An arginine near the C-terminus of the target, a gamma-glutamylcyclotransferase from Alphaproteobacteria, offers a fan of hydrogen-bond donors at one edge of the binding site. Nearby lie aromatic rings, prolines and a glycine-containing loop. Every structure and outcome described here is computed rather than measured.

Target: MSGAEQFLFACGSFQKEAVQERVFGHRLSGKPDALVGYRREPFVQPSTDASERVDGMVFRVTDADLAAADAYEPPNYRRSVVKTASGVLAWVYLRQI

Starting minibinder, 63 residues: SITDELRKIVKKAKEEDSLIEINRFLRSQPLSEEELLKYKEIVKPMLEEAGVKYDEDDISFNN

A model of the two together, with the target as the first chain:
């Protein structure tokens, strides 16, 4: 259970090493990927243009890492599973209005 | 006010900590897209006055 491999899509602050160390207590290992049908600005959200994409990184994370990210995120952001352009099922934090 | 809180954050925290705390603070506010973009521009001169270096993407509402 603990330590099960999961994936987190990030296109902003979680890509920064300083943020990773602060939030997770370690650096994350990841690869370039994207979300198709999403727009980036000012925050990641579904796009009305199905061809629009957000480039970012997919990081390998544990359940403990996800718990740390949950504690870091303000309550108006919640994670959902999305399928990335490369076909990976990954968590992404989305702003709730 | 949000502007007053941003000023406090910039004064208390140094460099990278300021940017992280600014982003967390703004992301936690019930702000519209337009309001978020407004405060992104408001905080830039505060950072510059405090001598805090930042790249454009350091002030971000995305993870």
């Amino acid at each position: 259970m603990s330590g099960a491999e999961q994936f987190l899509f990030a296109c902003g602050s979680f890509q920064k090493e300083a943020v990773q160390e602060r939030v997770f207590g370690h650096r994350l290992s990841g690869k370039p990927d994207a979300l198709v049908g999403y727009r980036r600005e000012p925050f990641v959200q579904p796009s009305t243009d199905a061809s629009e994409r957000v480039d970012g990184m997919v990081f390998r994370v544990t359940d403990a890492d996800l718990a740390a990210a949950d504690a870091y995120e303000p309550p108006n952001y919640r994670r959902s599973v999305v399928k990335t352009a490369s076909g990976v099922l990954a968590w992404v934090y989305l702003r709730q209005i | 006010s949000i502007t007053d809180e941003l000023r406090k954050i910039v004064k208390k925290a140094k460099e990278e900590d300021s940017l992280i705390e600014i982003n967390r603070f703004l992301r936690s506010q019930p702000l519209s897209e337009e309001e978020l973009l407004k405060y992104k521009e408001i905080v830039k001169p505060m950072l510059e006055e405090a001598g805090v270096k930042y790249d454009e993407d350091d002030i971000s509402f995305n993870n």

That arginine is the target's R95. Each variant is made from, and compared with, the template: the best design so far.

## E21T, L36F, N63H

The binder's E21 pairs with target R22, L36 lies against target F43 and R95, and the terminal N63 hydrogen-bonds to the target's G12–F14 backbone, S13 and E73. This variant is predicted to behave as a compromised binder. H63 keeps the backbone bonds and reaches target Y77 and Y93, but T21 and F36 find no lasting partner, which may outweigh that gain.

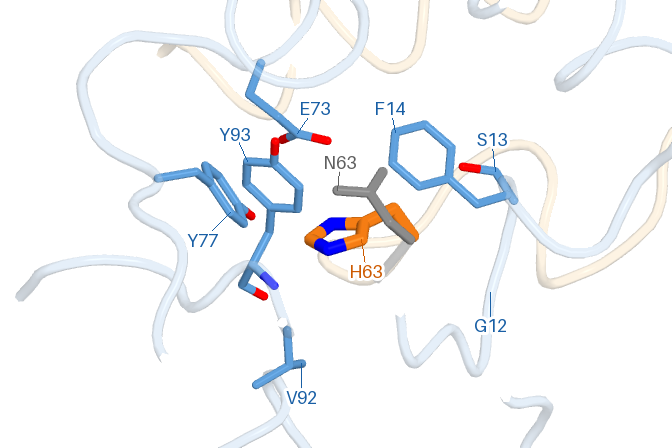
N63H near target G12–F14, E73 and Y93, with the old side chain gray, the new orange and the target blue. Throughout, dashed lines are the polar contacts of just the one model drawn; a bond that most other predictions lack is treated as absent in the text.

## D58K, N63L

The binder's loop residue D58 pairs with target K16, while N63 holds the G12–F14 backbone. Modelled association seems to deteriorate. K58 only grazes K16, now a like charge, and L63 loses the bonds to target G12 and E73. Either could be responsible.

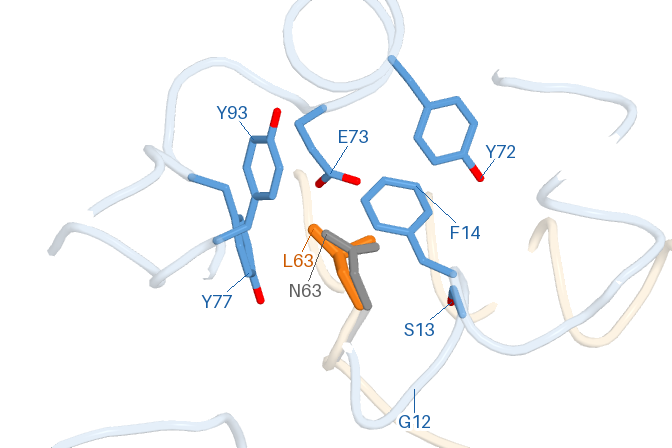
N63L near target F14, E73 and Y93.

## R27S, L36E, N63V

R27, in the binder's second helix, pairs with target E73 and rests on P74 and Y77; L36 covers target F43 and N63 meets F14. In silico, this looks like a large downgrade. No reliable pose emerges, perhaps because three contact regions change together.

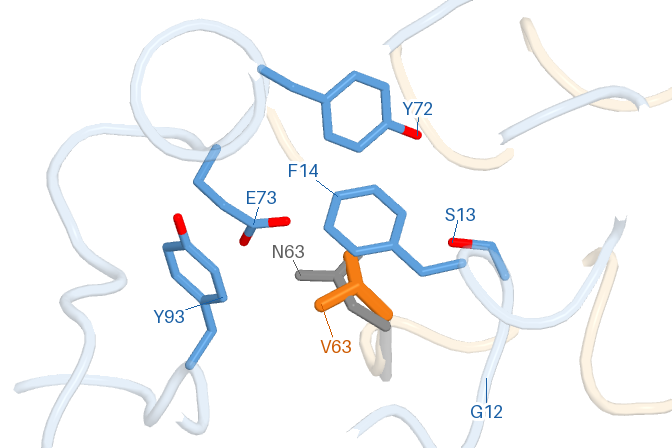
N63V near target G12–F14 and E73.

## S28T, N62D

Binder S28 touches target P74, and N62 hydrogen-bonds to target S13, R40 and V44. The variant is predicted to bind less well. T28 keeps its contact. D62 gains a salt bridge with R40 but releases S13, possibly a poor exchange.

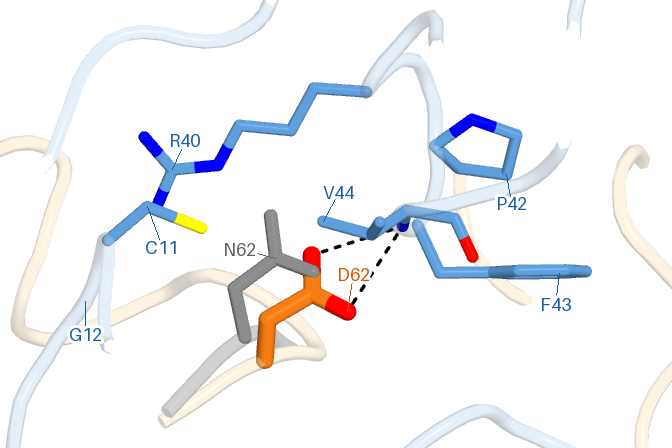
N62D near target C11, R40, F43 and V44.

## Q29D, E33Q, L36D

The binder's Q29 backbone bonds to target R95. In its third helix, E33 engages target R39, P42, F43 and Q45, and L36 meets F43 and R95. Predicted association seems to weaken. D29 keeps its bond and D36 pairs with R95, but Q33 retains only P42. Leaving F43 uncovered may contribute.

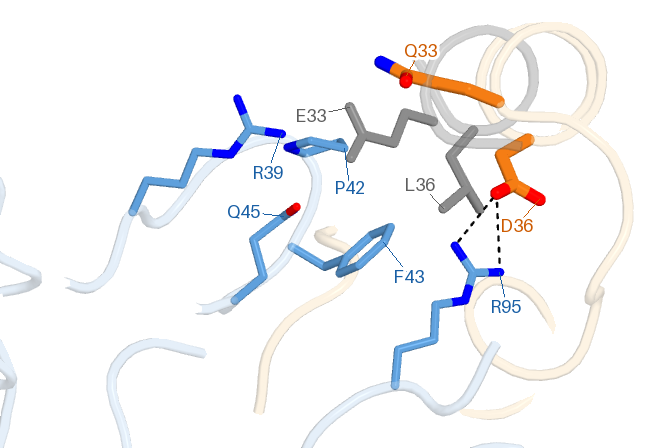
E33Q and L36D near target R39, F43 and R95.

## R27N, L36N, N63R

Binder R27, L36 and N63 contact target E73, F43 and F14 respectively, among others. Computationally, this looks like a severe downgrade. With no trustworthy pose, the three changes cannot be weighed separately.

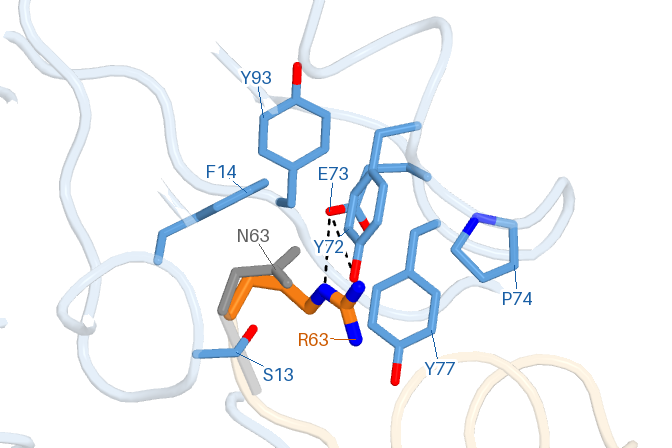
N63R near target F14, E73 and Y77.

## E21D

The binder's E21 forms a salt bridge with target R22. The variant is predicted to behave much like the template, which stays. The shorter D21 scarcely reaches R22, while binder S18 picks up a hydrogen bond to it, suggesting that this bridge is dispensable.

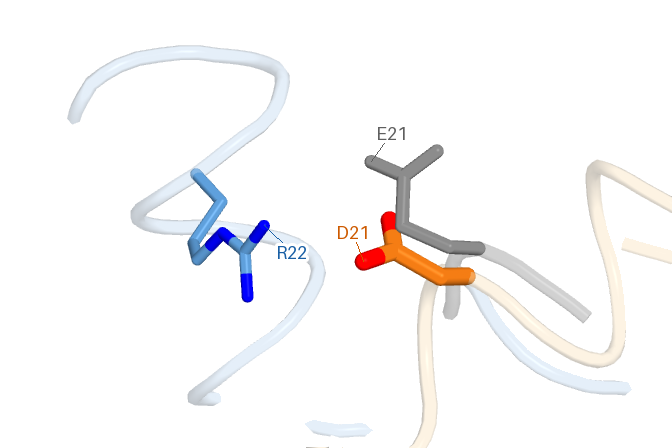
E21D beside target R22.

## D17E, R27Q, L31N

Binder D17 pairs with target R22, R27 with target E73, and the L31 backbone bonds to target R95. Computed association seems to decline. E17 finds no steady partner, Q27 gives up E73 and P74, and N31 bonds to target R95 and Q96. No single cause stands out.

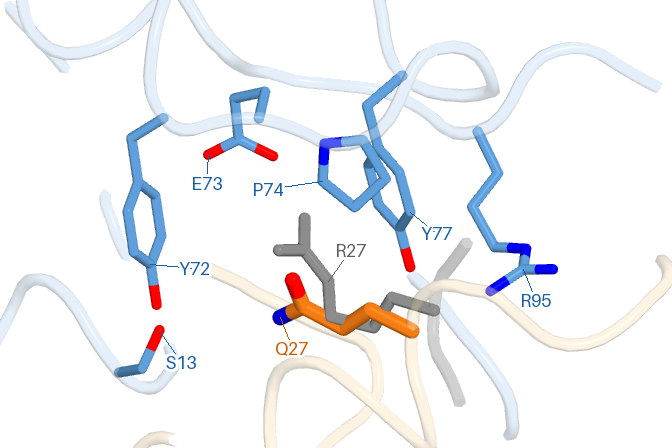
R27Q near target E73, P74 and Y77.

## R27M, S28E, Q29D

Binder R27 and S28 both touch target P74, and the backbones of R27 and Q29 bond to target R95. In silico, binding looks far poorer. No credible pose forms. Q29D allowed one earlier, so suspicion falls on the other changes or their combination.

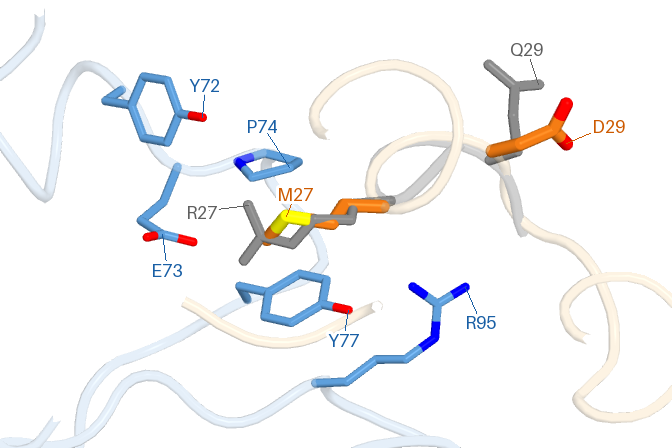
R27M and Q29D near target P74, Y77 and R95.

## E21I, R27H, N63Q

Binder E21 pairs with target R22, while R27 and N63 share target E73. The variant is modelled as a weaker binder. Q63 preserves the backbone bonds and reaches E73, but I21 makes no lasting contact and H27 leaves E73 and P74. The cost cannot be assigned to one change.

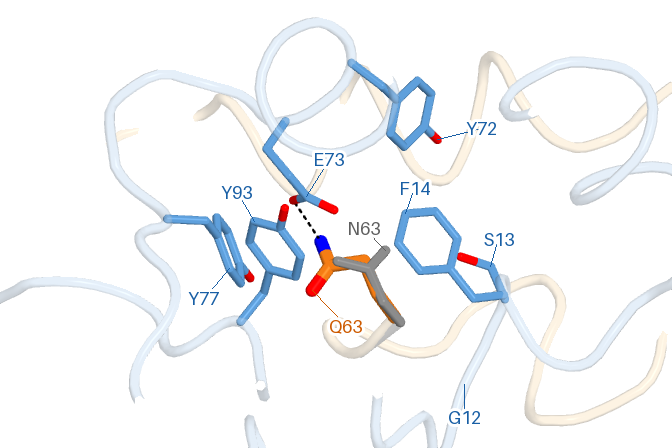
N63Q near target G12–F14, E73 and Y77.

## E33D

Binder E33 pairs with target R39, lies against P42 and F43, and hydrogen-bonds to Q45. Predicted association seems to suffer. D33 keeps R39 and P42 but loses F43 and Q45. Charge alone appears insufficient: glutamate's extra methylene probably supplies the necessary reach.

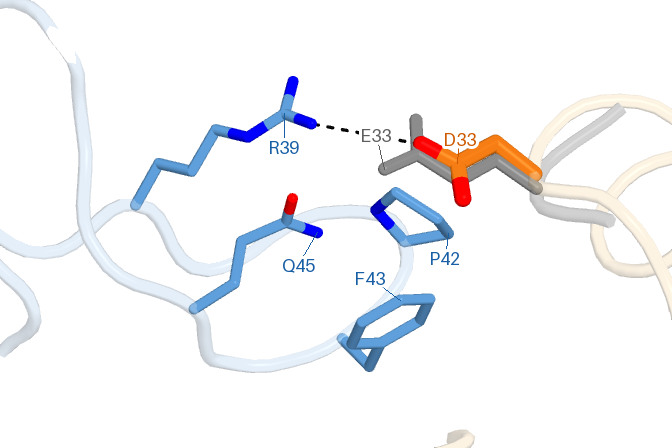
E33D near target R39, P42, F43 and Q45.

## R24K, R27H, Q29K

Binder R24 rests on target Y72, close to the like-charged R22; R27 pairs with target E73, and the Q29 backbone bonds to target R95. The computed result looks like a downgrade. K24 and K29 keep their partners, while H27 loses E73. Binder S28 and L31 also slip from target P74 and R95, so this edge may sit less snugly.

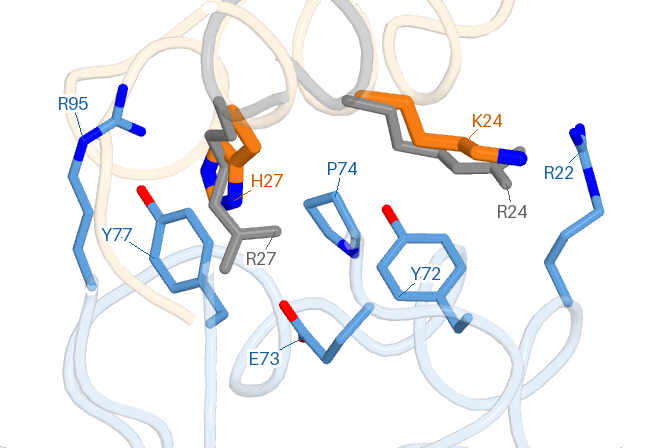
R27H and R24K near target Y72, E73 and P74.

## R27M

Binder R27 pairs with target E73, rests on P74 and Y77, and bonds through its backbone to N76 and R95. The variant is predicted to behave as an improved binder and becomes the template. M27 keeps Y77 and both backbone bonds without the salt bridge. A flexible, nonpolar chain may suit the ring better than a charge that is costly to desolvate. The earlier collapse therefore points toward S28E, alone or in combination.

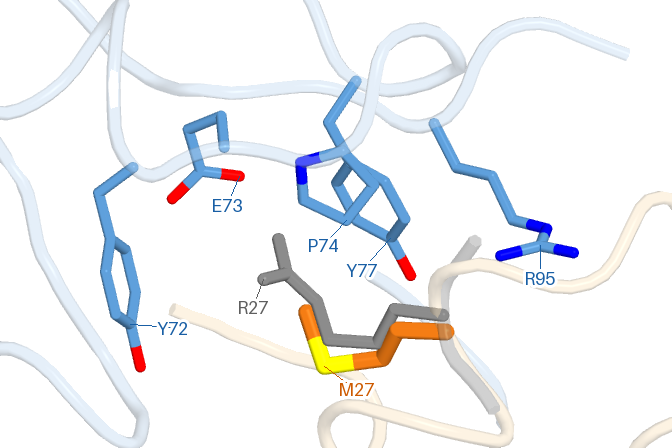
R27M near target E73, P74, Y77 and R95.

## M27L

Binder M27 lies on target Y77, its backbone bonded to N76 and R95. Modelled association seems to deteriorate sharply, leaving no dependable pose. Leucine is also nonpolar, so shape is the likely difference: its branched chain may not fit where methionine does.

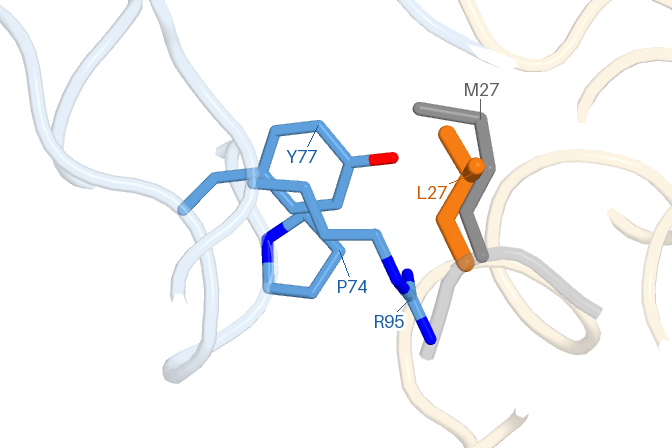
M27L near target P74, Y77 and R95.

## L6I, N23Q, D57I

Binder L6, N23 and D57 lie in the first helix, second helix and final loop, none in steady contact with the target. In silico, this looks like an upgrade, and all three changes carry forward. Q23 hydrogen-bonds to target S13, I57 settles against target G12, S13 and K16, and I6 remains out of contact. Added reach and nonpolar burial plausibly help, though neither is isolated.

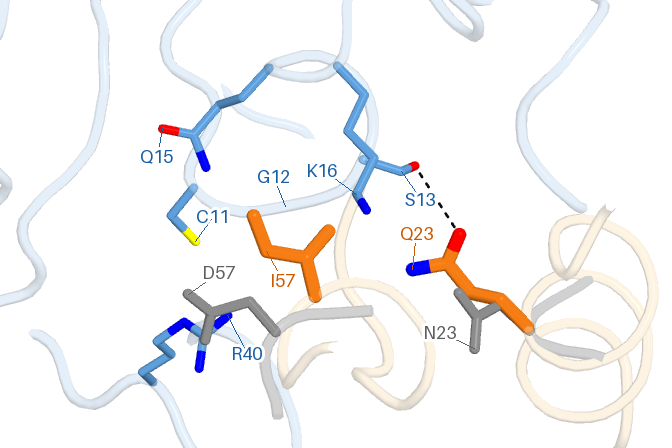
D57I and N23Q near target G12, S13 and K16, with the old binder laid onto the new pose.

## Q23N, R24H, E49K

Binder Q23 bonds to target S13, R24 lies on target Y72 and bonds to its backbone, and E49 has no steady partner. The variant is predicted to be a poorer binder. H24 keeps Y72 and adds target P74, while K49 stays clear. N23 loses S13, consistent with a benefit from glutamine's length, but short of proof.

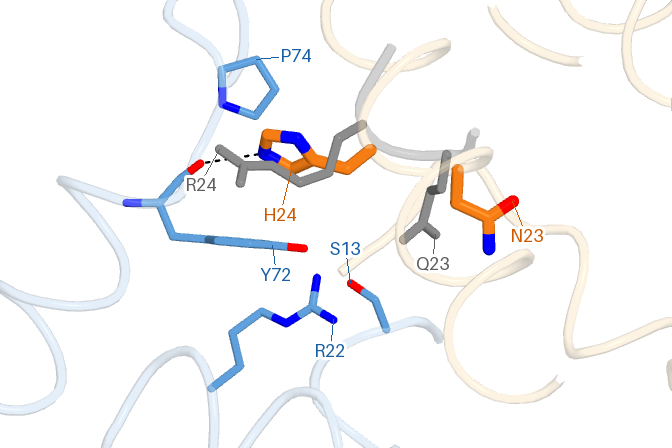
R24H and Q23N near target S13, Y72 and P74.

## I20L, R24K

Binder I20 touches target V19, R22 and Y72, while R24 holds Y72 near the positive R22. Predicted association seems to improve, and both changes enter the template. L20 retains V19 and R22; K24 holds Y72 without crowding R22. Less repulsion may help, but R24K also appeared in a losing variant, and neither change is tested alone.

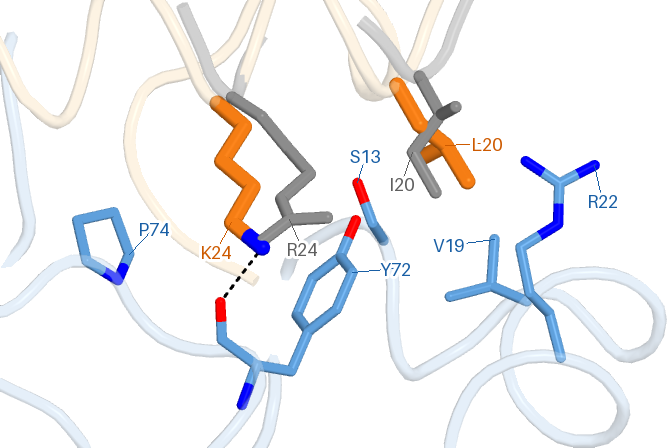
I20L and R24K near target V19, R22 and Y72.

## V52I

The binder's loop residue V52 makes no lasting target contact. Computationally, this looks like a wash, and the template stays. I52 is also out of contact, so its extra carbon probably matters little.

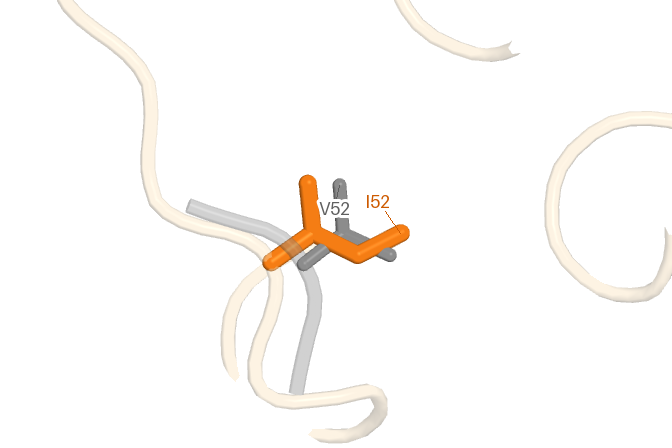
V52I, with no target residue close enough to draw.

## E15K

E15, in the binder's first helix, has no steady target partner. The variant is predicted to behave as a compromised binder. K15 has none either, though binder E33 and D55 lose target Q45 and K16. The contacts do not explain how the charge reversal acts.

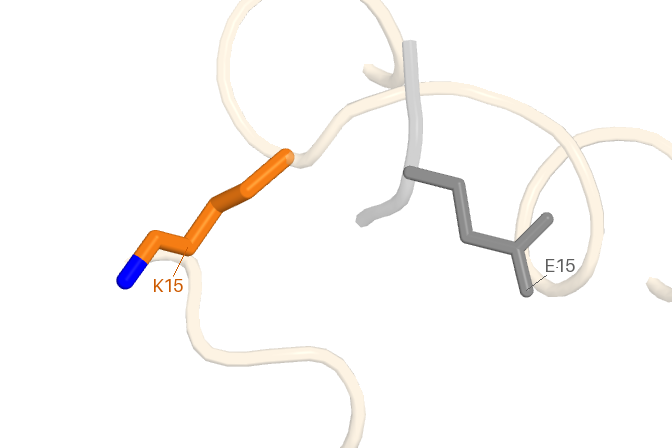
E15K, with the old binder laid onto the new pose and no target residue close enough to draw.

## What the target wants

The best design carries L6I, I20L, N23Q, R24K, R27M and D57I, and its predicted binding is far better than the start's.

Final binder: SITDEIRKIVKKAKEEDSLLEIQKFLMSQPLSEEELLKYKEIVKPMLEEAGVKYDEIDISFNN

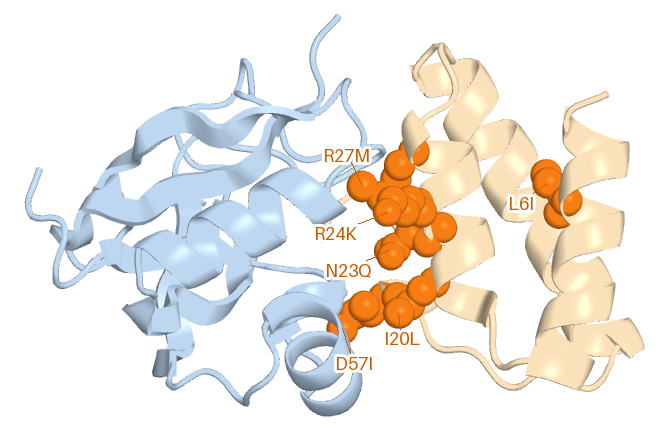
The final complex, with the target pale blue, the binder pale orange and the changed side chains as orange spheres.

The predictions favor methionine at binder position 27, against target P74 and Y77, and a full-length glutamate at 33, spanning target R39, F43 and Q45. Both preferences rest on single changes. The binder's backbone at 27, 29 and 31 supplies hydrogen bonds to target R95.

With less certainty, they favor nonpolar binder residues at 20, 36 and 57, against target V19, F43 and the G12–K16 stretch respectively. They also favor glutamine at 23 for target S13, lysine at 24 for Y72, an acid at 58 for K16, and asparagines at 62 and 63 to meet the target's loop backbones.

In the binder, the predictions argue against leucine at 27, a shortened acid at 33, lysine at 15 and probably glutamate at 28. Shape and reach appear to count for more here than added salt bridges.